# A minibinder for the tryptophan synthase alpha chain

Our target is the tryptophan synthase alpha chain from Xylella fastidiosa: MHRIDETFRRLRAQSRKALIPFITAGDPSLEAAVPVMHALVRAGADVIELGVPFSDPMADGPVIQHSSERALQRGVGLAYVLQTVDVFRQSDAVTPVVLMGYLNPLEIYGIARFTQQALASGVDGVLLVDLPPEEADEIRAIFSAAGLALIVLASPTTSASRLATLSGVAQGYLYYVSFAGVTGADRLDAQSAGDRLRGLRAQTQVPVVVGFGIRDAASAVVMAVDADGVVVGSALVTALSDAPDVDTACRRADAFLAPLRQALDAVK

Our starting design is a minibinder of 83 residues: MSEEYKRLFLDFVEAALKLEKASVKAEKAGDMESPEYKQAQENVDKAFMALYHYVYPGATDEIVDKNMYRKDTFLHNIVLNGL

The two are predicted to dock like this:
């Protein structure tokens, strides 16, 4: 949690928007994970979202589903993910790492065991896609005592009363889902997302980042105006998925992310 | 991903987008009880129930109601993936 808070404090002081790439642990290969994480930081990542592969593909879209399947075929489990973060920390002590995963595997691993090992490995936050907010208080308390942020997610389907609850308990940052890139959204769709983001930022004490499907850099910039940062995923995962070696994966990570960093730095 | 799953996801995404627009309008008017906003909420819930039953065909309506929180998670995964 300290790394997340310090990172957003620094970005705000610099009038910069956070850039948060998502990758699946163990995709495109076991060997590429740490080098790609470092390449992403060099290319301008402020936070890394690291996906814990999961076997329930029905909730994932096809790109992330196939990425998770490849990682699972390589034997990726939670122990590999934590080891990946531990190795990354040997030379990067400042960039936050947030795990995206499911509560059920954490329960099987043991919540107390996971929390201790995640802290020791240098994980800063966790986003749990199958944890109801109404049932999260105990897990939030356990994570907070260890210094792990439980990242909350909101979207257009989140009611006003639930938004108020989430704003009161949000740690690290609040992740708002936008649909501007999914349906071929027009200017009116971006305006509505912007209005919603401004409202959220007024009522929460943590930064608000926006996630949306990459259609182009111009759309990313428009959404970033009203947010503290941007999450990008599927196009990066696709660009990495068939890299034949570590060096190629790292070059593709750089080629993908650096232009987005430059575009976001132009947002005032 | 099957064509039926894609259709149900797109229906859900469209309903969620309309709810976002209706929410902003209702907040600006100071009327979160407007028929338009209420209808948009109902349309999202209906689209999500259809999607959830497709993903989990054994689920009862009680189980779906307990999992209404997963609307945000399903949308998050679409955003990360694109269509």
């Amino acid at each position: 949690m300290h790394r997340i808070d310090e990172t957003f404090r620094r970005l705000r002081a610099q009038s910069r928007k956070a850039l948060i790439p998502f990758i699946t642990a163990g995709d495109p290969s076991l060997e590429a994970a740490v080098p790609v994480m470092h390449a992403l930081v060099r290319a301008g990542a402020d936070v890394i979202e690291l996906g814990v592969p999961f076997s329930d593909p029905m909730a994932d879209g096809p790109v992330i589903q196939h990425s998770s399947e490849r990682a699972l075929q390589r034997g990726v489990g939670l122990a590999y993910v934590l080891q990946t973060v531990d190795v990354f920390r040997q030379s990067d002590a400042v960039t936050p790492v947030v795990l995206m995963g499911y509560l059920n595997p954490l329960e099987i691993y043991g919540i107390a065991r996971f929390t201790q090992q995640a802290l020791a490995s240098g994980v800063d936050g966790v986003l749990l896609v199958d944890l109801p907010p109404e049932e999260a208080d105990e897990i939030r308390a356990i994570f907070s005592a260890a210094g792990l942020a439980l990242i909350v997610l909101a979207s257009p389907t989140t009611s006003a009363s639930r938004l108020a609850t989430l704003s009161g308990v949000a740690q690290g940052y609040l992740y708002y889902v936008s649909f501007a890139g999914v349906t071929g959204a027009d200017r009116l769709d971006a305006q509505s997302a912007g209005d919603r983001l401004r409202g959220l930022r007024a009522q929460t004490q943590v930064p608000v980042v926006v996630g949306f499907g990459i259609r182009d850099a111009a759309s990313a910039v428009v959404m970033a105006v009203d947010a503290d940062g941007v999450v990008v995923g599927s196009a990066l995962v696709t660009a990495l998925s068939d890299a034949p070696d570590v060096d190629t994966a790292c070059r593709r990570a750089d080629a993908f992310l650096a232009p987005l960093r430059q575009a976001l730095d132009a947002v005032k | 991903m099957s064509e039926e799953y894609k259709r149900l996801f797109l229906d859900f995404v469209e309903a969620a987008l309309k709810l976002e627009k209706a929410s902003v309008k209702a907040e600006k008017a100071g009327d979160m009880e407007s028929p338009e906003y209420k209808q948009a909420q109902e349309n999202v819930d209906k689209a999500f129930m259809a999607l959830y039953h497709y993903v989990y065909p054994g689920a009862t309506d009680e189980i779906v109601d307990k999992n209404m929180y997963r609307k945000d998670t399903f949308l998050h995964n679409i955003v990360l993936n694109g269509l």

Let's begin with the site, which is made largely of loops and strands. The binder's first helix runs past target F179 toward A193 and D195. Its third helix meets the target loop from S155 to T158, strand residues such as Y175 and V177, and the stretch from A59 to I64.

Every structure and outcome here is computed, and none is confirmed by experiment. Each round changes the best design so far, which we call the reference.

## The third helix and its surroundings

In round one, when Y5W/L75M is introduced, the predicted complex is about as tight as before. Binder Y5 has no steady partner, whereas W5 rests against target P62. Binder L75 lies against target T157 and F179, and methionine keeps only F179. Next door, binder H76 loses its hydrogen bond to target Y175. Gains and losses may simply cancel, and we keep the starting design.

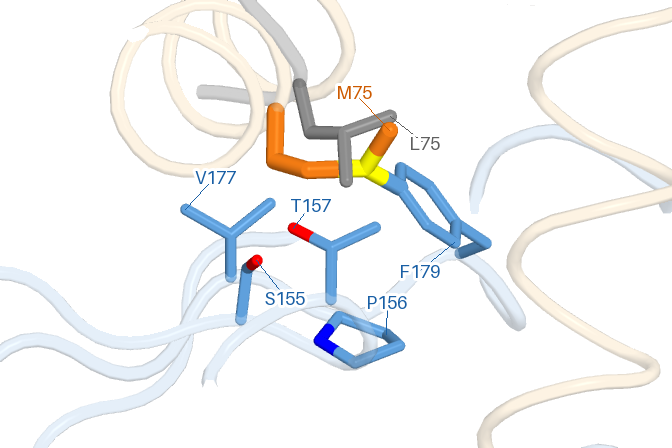
Binder change L75M, with the old side chain in gray, the new one in orange, and target residues including T157 and F179 in blue. Dashes in these pictures mark polar contacts in a single prediction; the text follows the consensus of the predictions, so the two can differ.

In round two, the L80M variant is predicted to bind the target worse. Binder L80 sits among the hydrophobic target residues F22, I64 and M100. Methionine keeps F22 and the backbone hydrogen bonds to target S234, but trades I64 and M100 for G233. The binder also shifts, and its V79 leaves target F212. A longer, unbranched chain seems to fit this arrangement less well, so leucine stays.

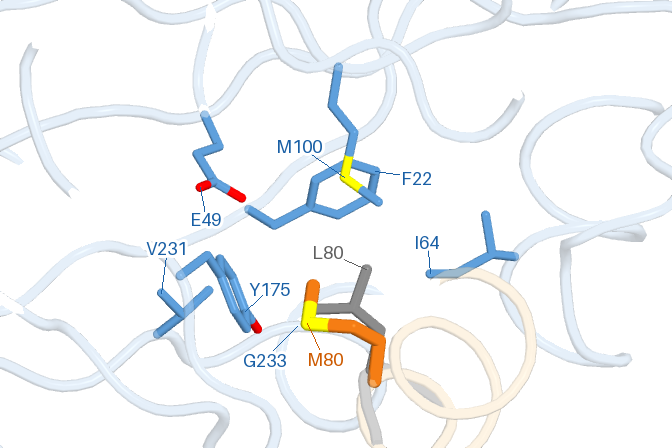
Binder change L80M, shown with target F22, I64, M100 and G233.

Round three places F12D/R70T in the reference, and modelled binding shifts sharply for the worse. In the reference, binder F12 leans on target T157 from the first helix, while binder R70 only grazes target Y102 and D130. The variant cannot be placed reliably, so we have no new contacts to read. Replacing an aromatic packing residue with a charge is a plausible cost, but we cannot separate the two changes. Neither is kept.

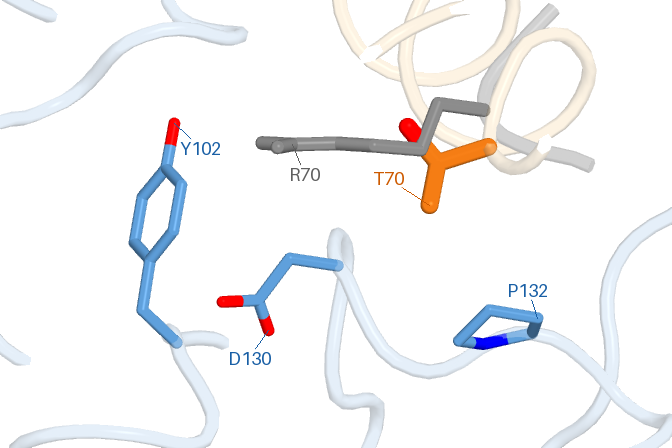
Binder change R70T, shown with target Y102, D130 and P132.

In round four, the Y56F/N77D variant performs far worse than the reference in the prediction. Binder Y56, in a loop, has no lasting contact. Binder N77, however, hydrogen-bonds to target D60 and the backbone of A59. Aspartate would remove the amide donor and put a negative charge beside another. That is a reasonable suspicion, although Y56F comes with it and the variant yields no trustworthy structure. We drop both.

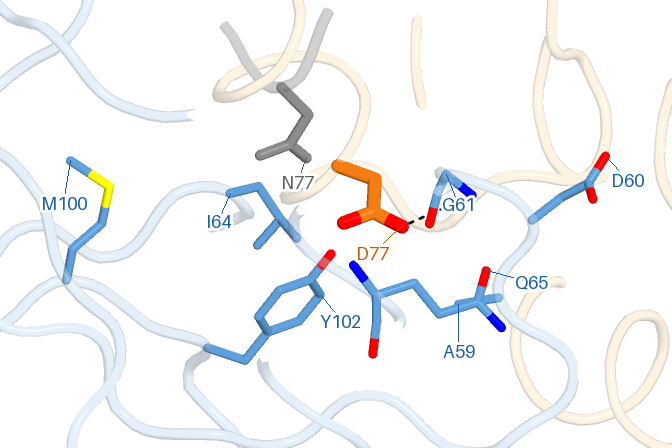
Binder change N77D, shown with target A59, D60 and Y102.

## The first helix and the polar contacts

When F9A is introduced in round five, the modelled complex is tighter. Neither phenylalanine nor alanine at this first-helix position steadily touches the target, so direct contacts do not explain the gain. The differences appear on the third helix: binder T73 meets target D130, binder F74 meets target M58, and binder N77 hydrogen-bonds to target Y102, while binder Y69 loses its bond to the target D130 backbone. Perhaps removing the ring lets the helices settle differently. F9A joins the reference.

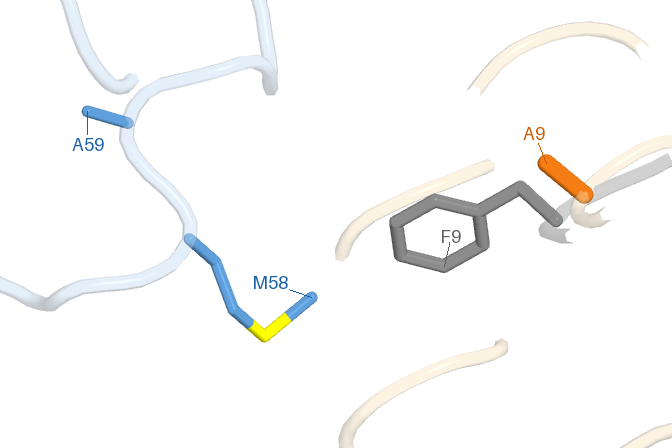
Binder change F9A, shown with target M58 and A59.

Round six gives us E27Y/N77F, which is expected to bind worse. Binder E27 forms a salt bridge with target R196, and tyrosine finds no steady replacement. At binder position 77, phenylalanine gives up the hydrogen bond to target Y102 and instead packs against A59, D60, Y102 and V129. The added packing apparently fails to repay the lost polar interactions, though either change could be responsible. The reference stands.

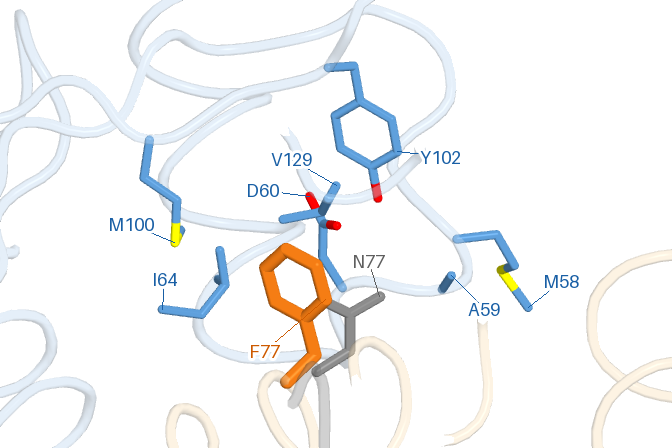
Binder change N77F, shown with target A59, D60, Y102 and V129.

L19A, placed in the reference in round seven, leaves predicted binding about where it was. Binder L19 only brushes target P156 and T157, and alanine still brushes P156. Elsewhere, binder Y69 gains contact with target D130. The leucine seems to contribute little to the interface, but removing it offers no clear advantage, so it remains.

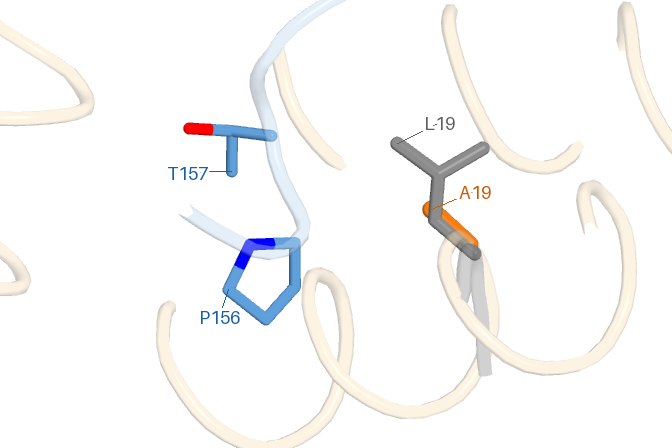
Binder change L19A, shown with target P156 and T157.

In round eight, E20W is computed to perform far worse than the reference. Binder E20 lies against target P156 and A193 and hydrogen-bonds to Y176. With tryptophan, no dependable complex emerges. Here a single change is responsible, and we can infer why: the large indole cannot accept a hydrogen bond as a carboxylate does, and it probably lacks room. We keep the glutamate.

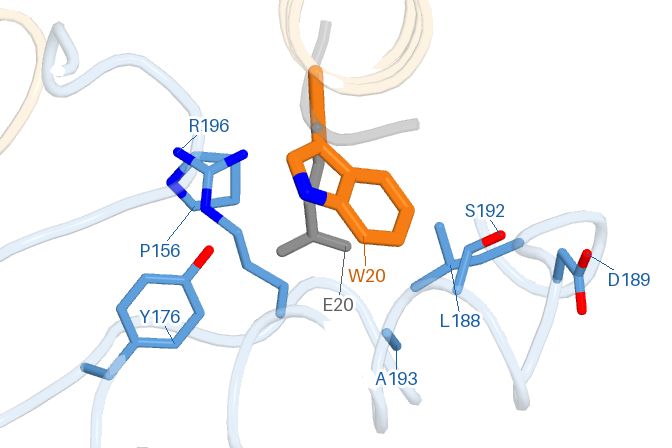
Binder change E20W, shown with target P156, Y176 and A193.

## The two ends of the third helix

With V44Q/N81W introduced in round nine, the predicted complex is much weaker. On the binder's second helix, glutamine turns the glancing contact of V44 with target T157 into real packing. Binder N81 sits against target G61 and I64 and hydrogen-bonds to the I64 backbone. Tryptophan loses that bond, contacts target F22, D60, I64 and M100, and bonds to S234 through its own backbone. Binder R70 gains a salt bridge to target D56, while binder E27 loses its bridge to target R196. The bulky ring may disturb the wider fit, though the pair leaves this uncertain. Both changes are discarded.

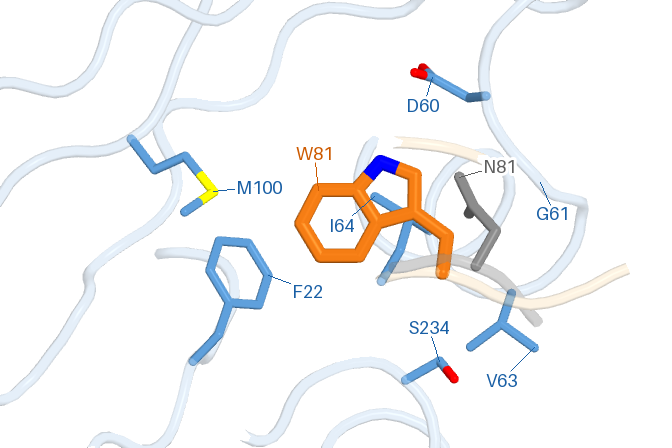
Binder change N81W, shown with target F22, G61, I64 and M100.

In round ten, the K21A/R70M variant is predicted to bind better. Binder K21 skims target D189 and S192, and alanine skims L188 and S192. At binder position 70, neither arginine nor methionine holds a steady contact in this comparison. Two positive charges disappear, but the contacts offer no clear explanation. Both changes enter the reference alongside F9A.

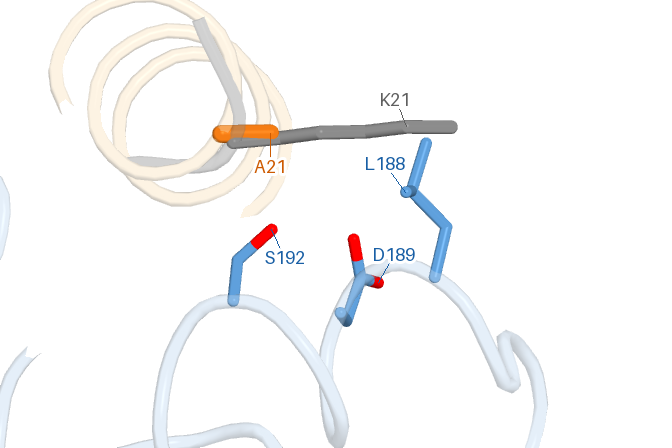
Binder change K21A, shown with target L188, D189 and S192.

Round eleven puts M70R into that reference, and computed binding shifts unfavorably. The restored arginine packs against target M58, where methionine has no steady contact, while binder L80 loses target F22. Notice that a residue can gain a contact while the design fares worse. Because binder A21 stays fixed, this round isolates a preference for methionine at 70, though it does not tell us whether K21A helps. We retain M70.

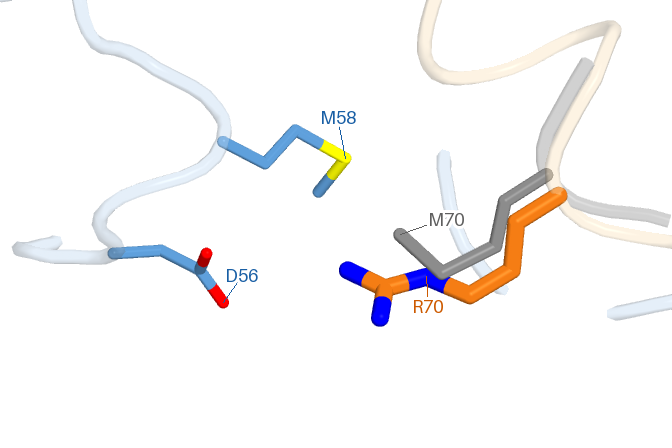
Binder change M70R, shown with target D56 and M58.

In round twelve, E27Q/N81R is predicted to perform worse than the reference. Neutral glutamine at binder position 27 loses both the salt bridge to target R196 and contact with A160. In this reference, binder N81 packs against target G61, V63 and I64 and hydrogen-bonds to the backbones of the latter two. Arginine manages only I64 packing and a bond between its backbone and that of V63. A new salt bridge from binder D72 to target R162 apparently cannot compensate. We cannot apportion the loss, and neither change is kept.

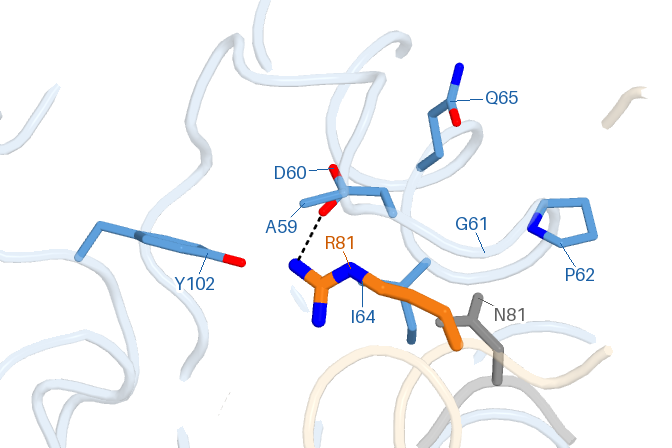
Binder change N81R, shown with target D60, G61, P62 and I64.

## The target's S155 loop and neighboring strands

When D72Y is introduced in round thirteen, the modelled complex is far weaker. Binder D72 hydrogen-bonds to target S155, T157 and T158, a cluster of hydroxyl-bearing residues well suited to a compact carboxylate. Tyrosine abandons them, packing against target V129 and L153 and bonding to the L131 backbone. Binder S23 and E27 also lose their links to target R196. The aspartate's network seems to help position the whole binder, and D72 stays.

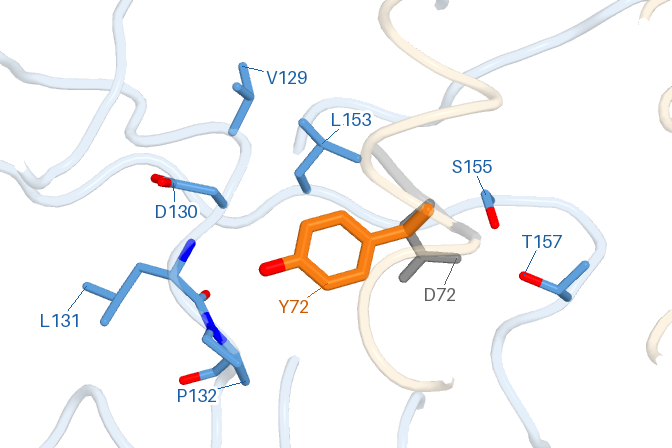
Binder change D72Y, shown with target V129, L131, L153, S155 and T157.

In round fourteen, the L75F/L80M variant is expected to bind better. Binder L75 touches target S155, T157 and F179, whereas phenylalanine spreads across S155, P156, V177 and S178. Binder residue 80 moves from target F22, I64 and G233 to V177, G211, F212 and V231, keeping its backbone bonds to S234. Binder E20 gains a hydrogen bond to target S178, although some other contacts are lost. Recall that L80M alone is unfavorable in the starting design. The new ring, or the changes adopted since, may let flexible methionine reach a different hydrophobic patch, or L75F may simply outweigh its cost. We carry both forward.

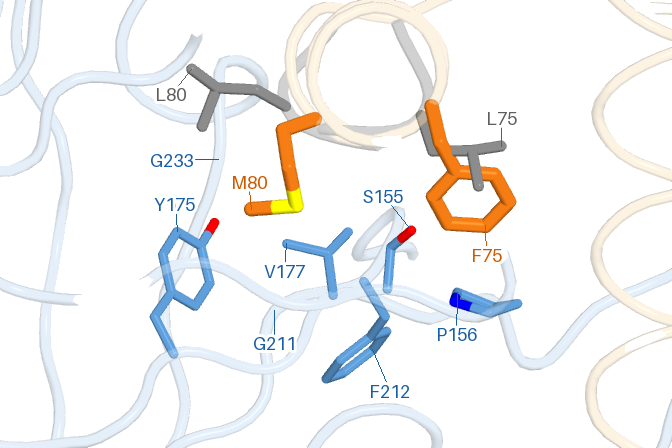
Binder changes L75F/L80M, shown with target S155, P156, V177, G211 and F212.

## The interface as a whole

The best design overall carries F9A/K21A/R70M/L75F/L80M. Its interface is modelled with confidence, and its predicted binding is far better than that of the start.

Here is its sequence: MSEEYKRLALDFVEAALKLEAASVKAEKAGDMESPEYKQAQENVDKAFMALYHYVYPGATDEIVDKNMYMKDTFFHNIVMNGL

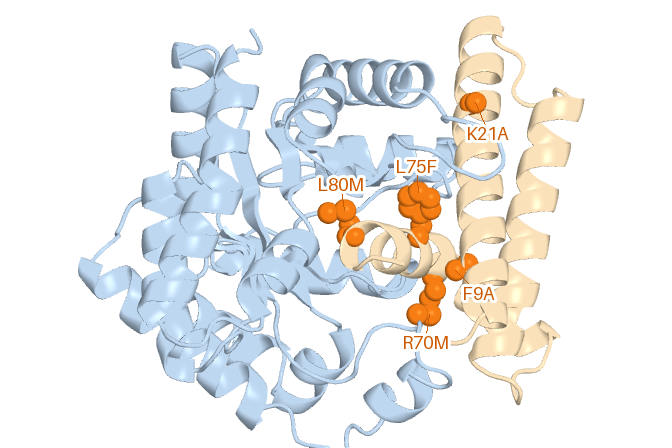
The whole final complex, with the target in pale blue, the binder in pale orange, and side chains that differ from the start as orange spheres.

So what does this target want? The predictions favor acidic side chains at binder position 72, facing target S155, T157 and T158, and at binder position 20, facing target Y176 and S178. A large aromatic at either is very costly. They also appear to favor binder E27 opposite target R196, and asparagine at binder positions 77 and 81, although that evidence comes from paired changes, and N81 shows no steady contact in the final complex.

For packing, they favor binder F75 together with M80 around target V177, methionine over arginine at binder position 70, and alanine over phenylalanine at 9. Binder F12, H76 and V79 also pack against the target, but none is tested alone. Above all, the predictions advise against trading a well-matched hydrogen bond or salt bridge for extra bulk.